# Fitting a helical minibinder to an oily surface

An oily protein surface poses a particular chemical problem: it offers plenty of area to bury, but few directional bonds to hold a partner in one orientation. The site considered here, on acyloxyacyl hydrolase from Paracoccaceae, is rich in leucines and aromatic rings, with charged residues scattered among them. The binder is a 74-residue protein with three helices. All structures and binding effects described here are computed, not measured.

Target sequence: MRFRSPKRWATGCSRRADAFAAALALCAAVLAPPADAEARNYASAFAGQMTDNEWGELFDNWGAVRWRDATQVGVGASREWRLGRFGFFGAEAQVLKHFGEQTHVELTAPLFLRTPRPSSVFLPSFAYGLGLSYGTEPSKTEIARTGESTELLAHWFFELEFGNDESLVKPYLRLHHRSHAWETFDARTGSNAVLIGMRLPLDRLLR

Starting binder sequence: VYTVDEIRRMLEESKDDPSAGYYLAIQVFALNFDLALRLDEAEEEGDEEEEEEIEEEIEKAIELLFEIMRQYPI

Predicted structure:
């Protein structure tokens, strides 16, 4: 799909619609059966807890992490295609149930890039993802942090996954982030959660 | 699907538009998906020259994603 024109950069409504449509279409295309290409399919389960920290502080100053009484559990499905020697491209869909300060359900649809998985199970692959997050209501923790929230926001994640191509269970640690993504979305807010999960290769388990 | 050169041009033109980062990053992900599918086809056909050309484009697309992230940090 071609970018329409430079002047449409000034109309935020049209650009948001194009980005939303593109993200949904790509996630659907990656996750939709039947993919005849050599795709890898996974299921995942996870749990996590929200922090008040800026996402960068989680890497720079772990001792100052401020945890909220806001936890979540969830499941997901993902599909990856090999991206040559550079790792994988993929998409994921997650469903999260929140507990504590907030009790809504959240759905995510990110696209991601993942580095190759090392043969050692003790060395991680890294994934970076970008897409959409939809809550069944505005997030109460985001409102508490910033004064506003909305159901639909951008979703970012950074993830460390352990395990190699032979592993039946791949544990992971993920930073789960929702934000307005450089004013792409109207609510000026954001939130972070740290997730611990496991990923299982469906293709090996179901064959 | 836009090429690396087309997305880079849009990035250069976007410097005053804070919403461009998300849109352009999505376009790079779309390009990487297209490249992944084309690479798989080239590998099935045994076209090693096409495989190398596609991998070079993937490298450029990944570099472009980092350029977008530097101009539009999350």
């Amino acid at each position: 799909m071609r970018f329409r024109s430079p002047k449409r950069w000034a109309t935020g409504c049209s650009r948001r619609a194009d980005a939303f449509a593109a993200a949904l279409a790509l996630c659907a295309a990656v996750l939709a059966p039947p993919a005849d290409a050599e795709a890898r399919n996974y299921a995942s389960a996870f749990a996590g807890q929200m922090t008040d920290n800026e996402w960068g502080e989680l890497f720079d100053n772990w001792g100052a992490v401020r945890w909220r009484d806001a936890t979540q559990v969830g499941v997901g499905a993902s599909r990856e295609w090999r991206l040559g020697r550079f790792g994988f491209f993929g998409a994921e869909a997650q469903v999260l149930k929140h507990f504590g300060e907030q009790t809504h359900v959240e759905l995510t649809a990110p696209l991601f890039l993942r580095t190759p998985r090392p043969s050692s199970v003790f060395l991680p692959s890294f994934a970076y993802g970008l897409g959409l997050s939809y809550g069944t209501e505005p997030s109460k923790t985001e409102i508490a942090r910033t004064g506003e929230s909305t159901e639909l926001l951008a979703h970012w994640f950074f993830e460390l996954e352990f395990g190699n191509d032979e592993s039946l269970v791949k544990p992971y640690l993920r930073l789960h982030h929702r934000s307005h993504a450089w004013e792409t979305f109207d609510a000026r807010t954001g939130s972070n959660a740290v997730l611990i999960g496991m990923r299982l290769p469906l293709d090996r388990l179901l064959r | 699907v836009y090429t690396v050169d087309e997305i880079r041009r849009m990035l250069e033109e976007s410097k005053d538009d804070p919403s461009a980062g998300y849109y352009l990053a999505i376009q790079v992900f779309a390009l990487n998906f297209d490249l992944a599918l084309r690479l798989d086809e080239a590998e099935e056909e045994g076209d090693e020259e096409e495989e190398e050309e596609i991998e070079e484009e993937i490298e450029k697309a990944i570099e472009l994603l980092f350029e977008i992230m530097r101009q539009y940090p999350i």

Each step applies one or more binder mutations to the baseline, the best design so far, and is judged against it.

## The binder's loops and central helix

Step 1 makes P18F in a binder loop, where the proline rests against the target's Glu183. With P18F, the binder is expected to bind less tightly, so the baseline stands. The phenylalanine lies against target Trp182 instead, a contact that may not repay the loss of proline's backbone rigidity.

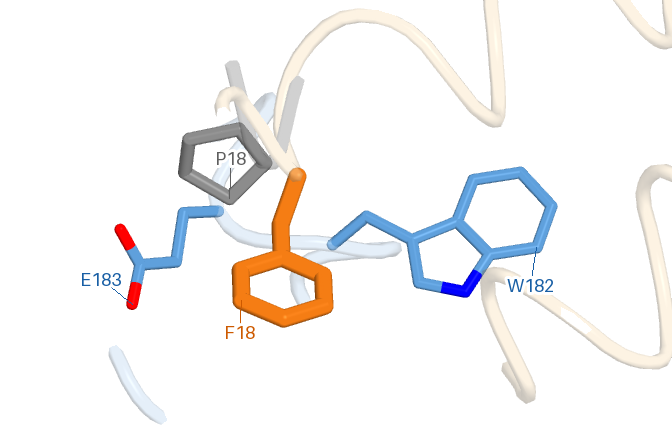
P18F beside target Trp182 and Glu183, with the old side chain in gray, the new one in orange and target residues in blue. Here and below, any dashes link polar atoms that lie close in one sampled model; the text follows the consensus of the predictions, so the two can differ.

Step 2 makes Q27L in helix 2, where the glutamine only grazes target Ala22. Per the model, Q27L probably lowers affinity, and it is dropped. The leucine meets target Ala19, while binder Phe33 loses touch with target Val30. The helix may shift, but the contacts do not clearly explain the result.

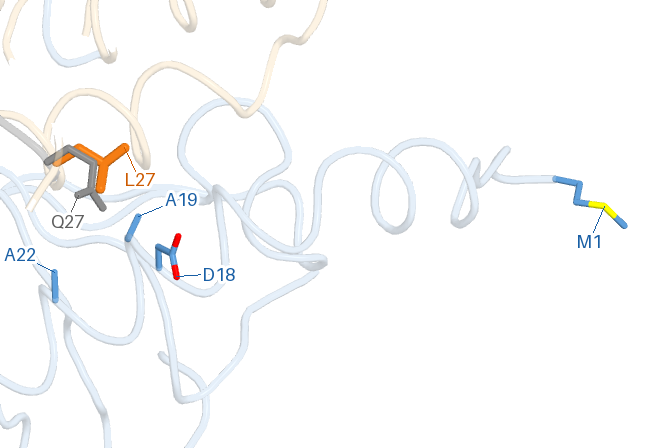
Q27L with target Asp18, Ala19 and Ala22.

Step 3 makes I74Q at the binder's C-terminus. The isoleucine nestles among target Trp55, Trp156 and Trp182, and its backbone hydrogen-bonds to Trp55. The predicted change in binding is a large decrease, so Ile74 stays. The variant cannot be placed reliably on the target; plausibly, a polar amide is a poor substitute for hydrocarbon among these rings.

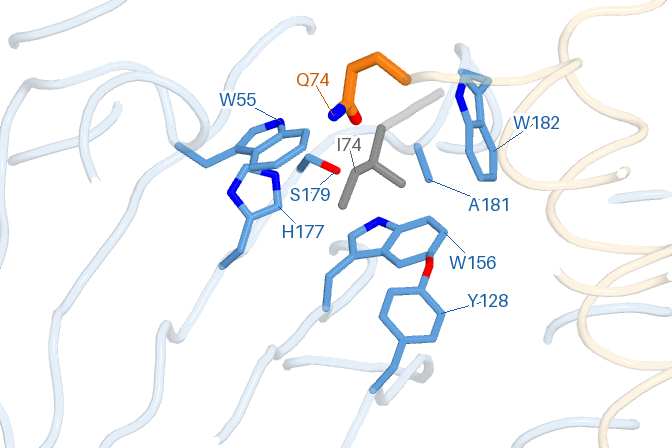
I74Q laid onto the earlier design's pose, with target Trp55, Tyr128, Trp156 and Trp182.

Step 4 combines S19K and I26M. The loop serine hydrogen-bonds to target Arg15, and the helix 2 isoleucine touches target Ala22, Ala23 and Leu130. With both mutations, the binder is expected to bind more tightly, and this becomes the baseline. Lys19 lies along target Glu183, Met26 reaches target Leu111 and Leu130, and binder Tyr22 picks up target Phe185, although some packing elsewhere is lost. Flexible methionine may suit the strand leucines, and lysine its acidic neighbour, but neither can be credited alone.

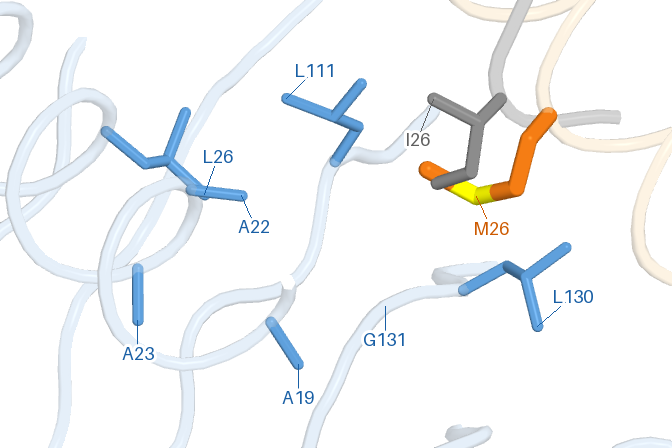
I26M with target Ala22, Ala23, Leu111 and Leu130.

Step 5 makes N32F in helix 2, where the asparagine now sits against target Phe89 and Leu113. Per the model, N32F probably boosts affinity, and it joins the baseline. The ring keeps the same partners, while binder Ala20 gains contact with target Trp9, and binder Tyr22 and Met26 with target Gly131. Phenylalanine likely covers this nonpolar patch without the cost of stripping water from an amide.

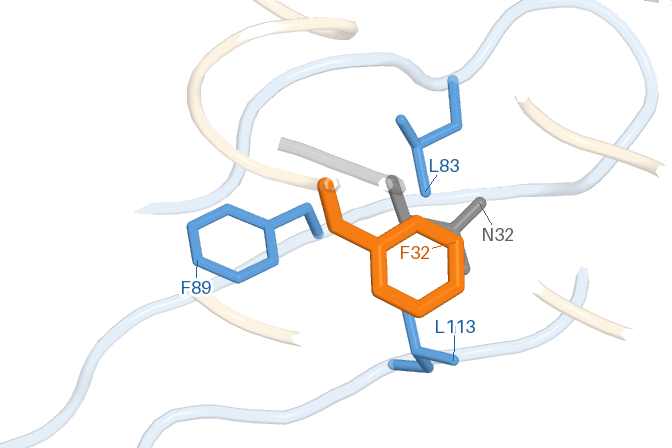
N32F with target Leu83, Phe89 and Leu113.

Step 6 makes F29M, one helical turn away, where the ring spans target Phe89, Leu111, Phe112, Tyr128 and Leu130. The predicted change in binding is essentially none, so Phe29 remains. Methionine gives up Tyr128 and Leu130 but adds target Leu113, suggesting that another sizeable nonpolar side chain can serve here.

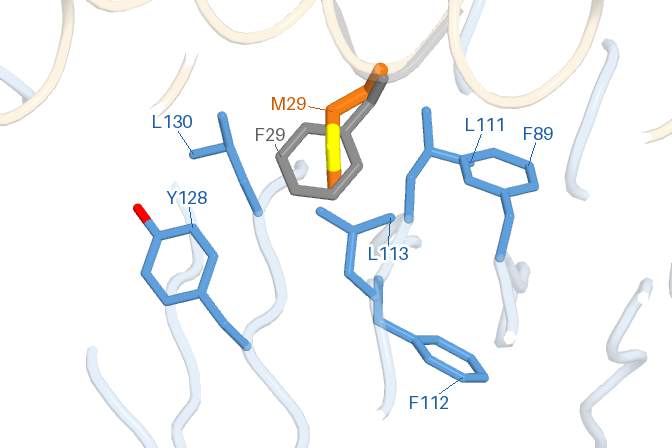
F29M with target Phe89, Leu111, Phe112, Leu113, Tyr128 and Leu130.

Step 7 makes Y23Q early in helix 2, where the tyrosine leans on target Trp9 and Arg15. With Y23Q, the binder is expected to bind about as tightly, and the baseline is unchanged. The glutamine finds no lasting partner, and binder Ser14 and Ala20 also leave Trp9. These contacts apparently contribute little overall.

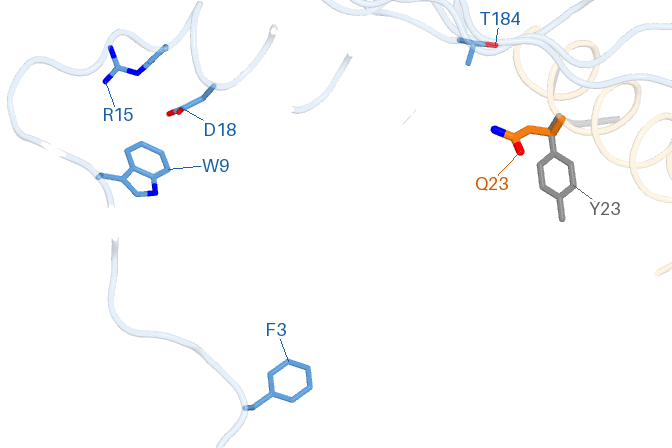
Y23Q with target Trp9, Arg15 and Asp18.

## Around the target's Arg85 and Phe86 loop

Step 8 makes E59Q in helix 3, where the glutamate forms a salt bridge with target Arg85 and touches target Phe86. Per the model, E59Q probably does not alter affinity, and it is not adopted. Glutamine keeps the Phe86 contact without the bridge. An ion pair can be worth little when water solvates the separate charges well, as may happen here.

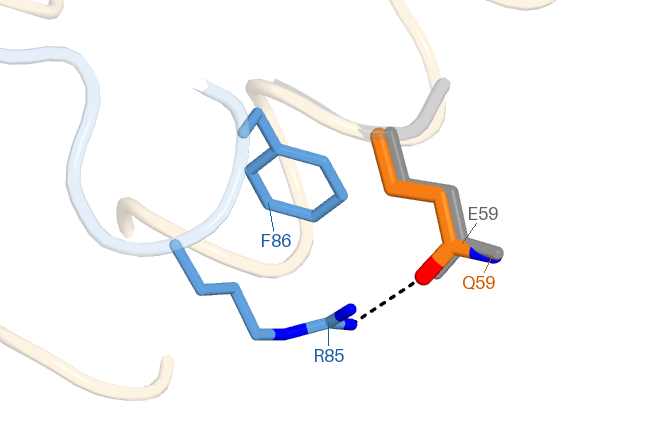
E59Q with target Arg85 and Phe86.

Step 9 makes I58F next door, where the isoleucine fits against target Leu83 and Phe86. The predicted change in binding is a large decrease, so Ile58 stays. The ring retains both partners and adds target Leu113, but binder Tyr2 and Met10 lose target Phe3, and binder Tyr22 loses its packing against target Gly131. The extra bulk may tilt the binder, so that a local gain disturbs distant contacts.

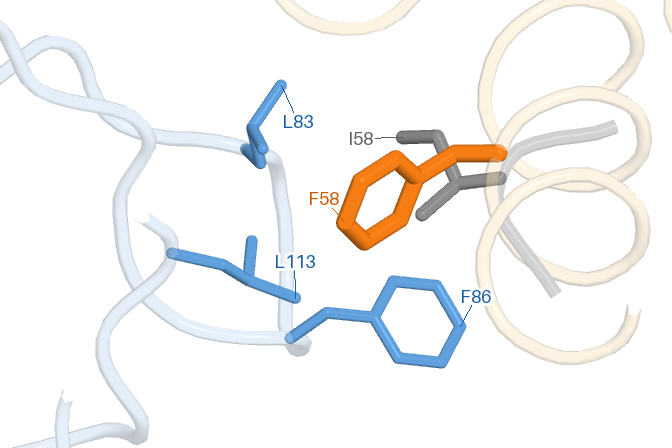
I58F with target Leu83, Phe86 and Leu113.

Step 10 pairs A20W in helix 2 with E55I in helix 3. The alanine touches target Trp9, and the glutamate forms a salt bridge with target Arg85. With this pair, the binder is expected to bind much less tightly, and both are discarded. Trp20 contacts target Pro6 and Trp9, while Ile55 trades the bridge for target Phe86. Crowding by tryptophan, the lost charge, or both could be responsible.

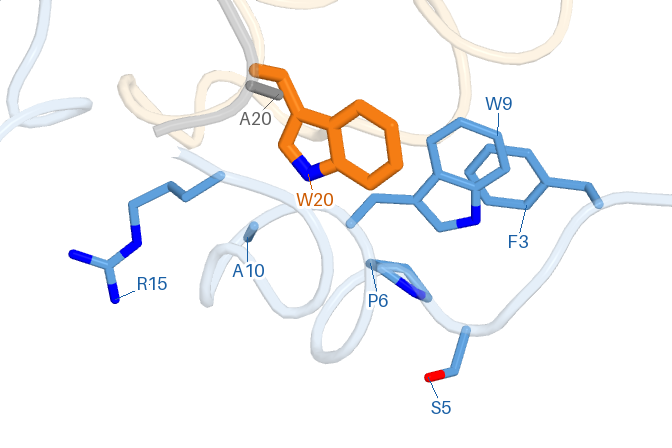
A20W with target Phe3, Pro6 and Trp9.

Step 11 makes E52Y in helix 3, where the glutamate just brushes target Arg85. Predicted binding is essentially unchanged, and the baseline holds. The tyrosine makes no persistent contact, probably because this position lies outside the useful interface.

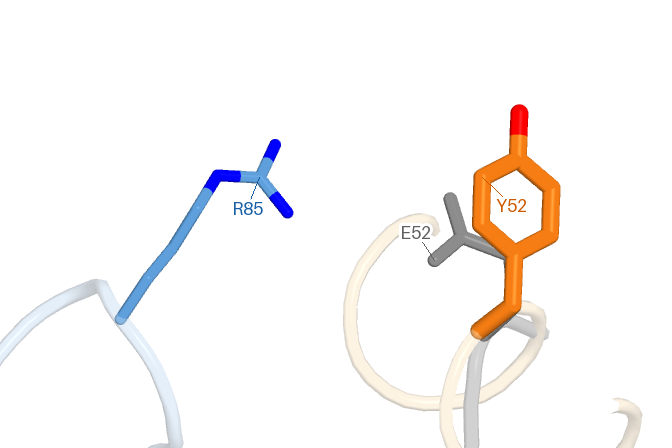
E52Y with target Arg85.

## The target's Trp182 loop and strand surface

Step 12 combines G21R and Y22E in helix 2. The glycine hardly reaches target Trp182. The tyrosine is surrounded by target Leu130, Gly131, Ala154, Ala181, Trp182, Thr184 and Phe185, and hydrogen-bonds to the Gly131 backbone. Per the model, the pair probably lowers affinity sharply, so neither is kept. Arg21 lies against Trp182, while Glu22 retains only Trp182 and Thr184. Replacing a well-enclosed ring with a charge is a likely cause, though the arginine may contribute.

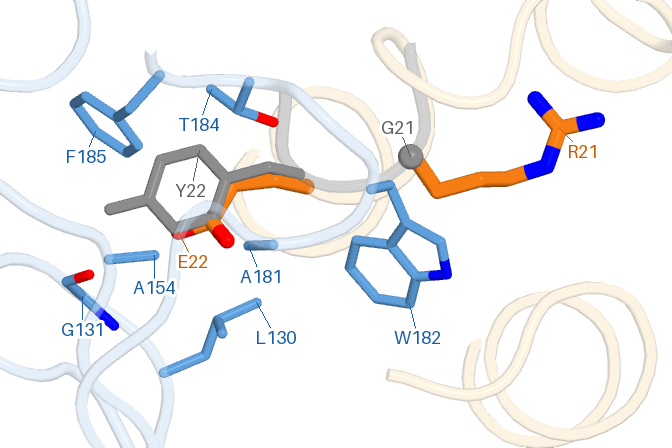
Y22E and G21R with target Leu130, Gly131, Trp182, Thr184 and Phe185.

Step 13 combines M10W and I74Y. The helix 1 methionine touches target Phe3 and Trp9, and the terminal isoleucine now contacts target Tyr128 and Trp156. With these mutations, the binder is expected to bind less tightly, and the baseline stays. Trp10 keeps only Trp9, Tyr74 moves to target Trp55, and binder Lys19 comes near the like-charged target Arg16. Either larger side chain might fit poorly; their effects cannot be separated.

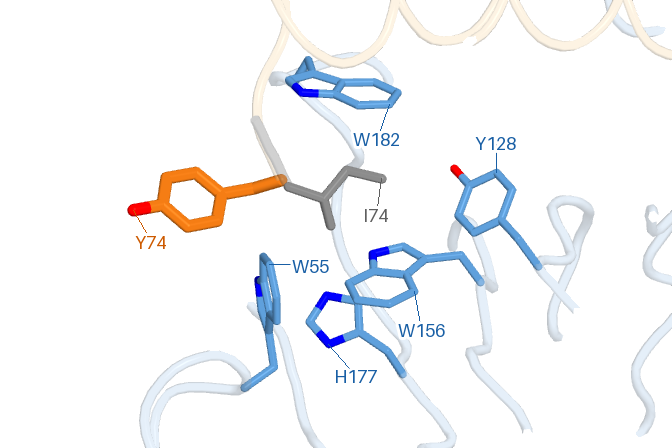
I74Y with target Trp55, Tyr128, Trp156 and Trp182.

Step 14 combines F29Y and F32K in helix 2. Binder Phe29 covers target Phe89, Leu111, Phe112, Tyr128 and Leu130, while binder Phe32 covers target Phe89 and Leu113. The predicted change in binding is a large decrease, and both phenylalanines remain. No dependable bound arrangement emerges. Burying a hydroxyl and a charge on this oily surface is probably costly, though each one's share is unknown.

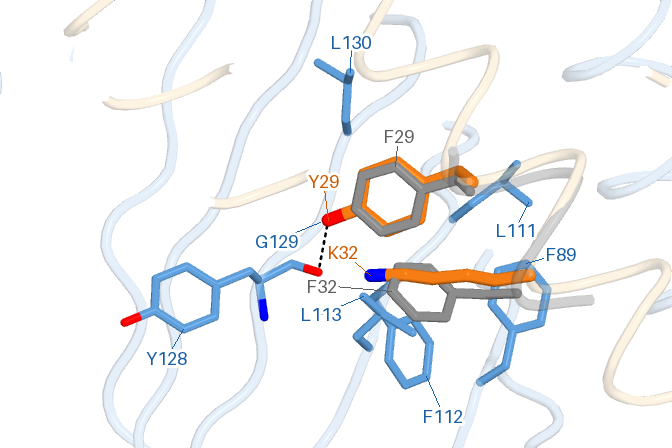
F29Y and F32K with target Phe89, Leu111, Leu113, Tyr128 and Leu130.

Step 15 makes A25E in helix 2, where the alanine only skims target Leu130. Per the model, A25E probably boosts affinity, and it enters the baseline. The glutamate lies along Leu130 and hydrogen-bonds to target Tyr128. Binder Phe32 gains target Leu83, while binder Met10, Ser14 and Leu24 leave target Trp9. The charge likely suits this spot because it has a polar partner while the carbon chain covers the leucine.

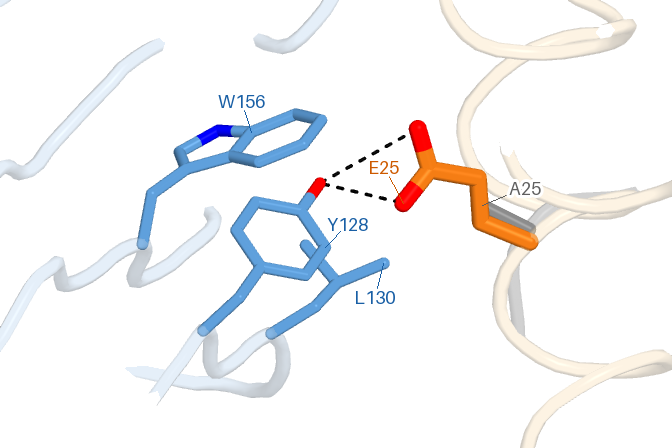
A25E with target Tyr128, Leu130 and Trp156.

## Helix 3 and the target's Arg85

Step 16 makes E59K, reversing the charge of the glutamate that pairs with target Arg85 and touches target Phe86. With E59K, the binder is expected to bind about as tightly, so Glu59 stays. Lysine keeps the Phe86 contact and loses the bridge. Together with E59Q, this suggests that charge matters little at this position.

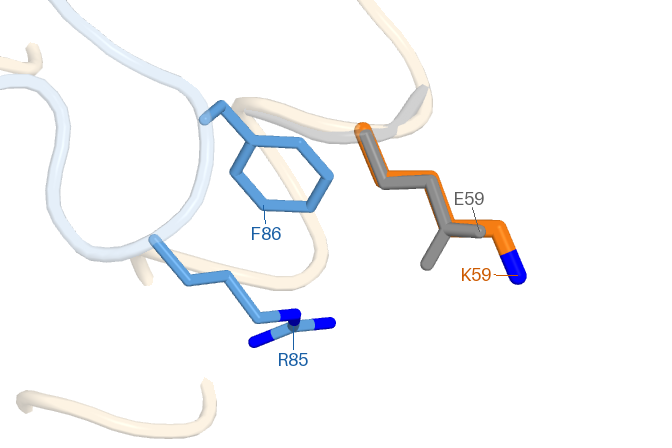
E59K with target Arg85 and Phe86.

## The whole interface

The best design carries S19K, A25E, I26M and N32F. It is predicted to bind far better than the start, and its interface is modelled with confidence.

Final binder sequence: VYTVDEIRRMLEESKDDPKAGYYLEMQVFALFFDLALRLDEAEEEGDEEEEEEIEEEIEKAIELLFEIMRQYPI

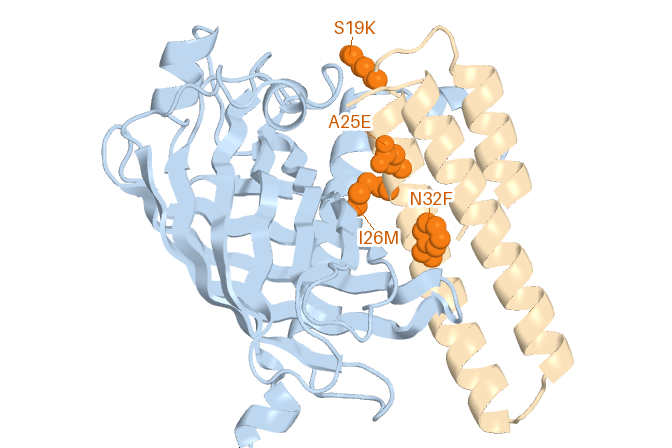
The final complex, with the target in pale blue, the binder in pale orange and side chains that differ from the start as orange spheres.

The predictions favor a nonpolar face on binder helix 2 against the target's strands: phenylalanine at 32, phenylalanine or methionine at 29, and methionine at 26, which was tested only together with lysine at 19. They favor polar groups on this face where a hydrogen-bond partner is available, as for binder Glu25 with target Tyr128 and, less certainly, binder Tyr22 with the target's Gly131 backbone. Isoleucine is the preferred choice among those tried at binder position 58, against target Leu83 and Phe86, and at 74, among the target's aromatic rings.

Binder positions 23, 52 and 59 appear tolerant. The predictions argue against a polar side chain at 74, a ring at 18 or 58, leucine at 27, and making 29 and 32 more polar together. Even on this oily target, they favor added hydrophobic bulk only where it fits.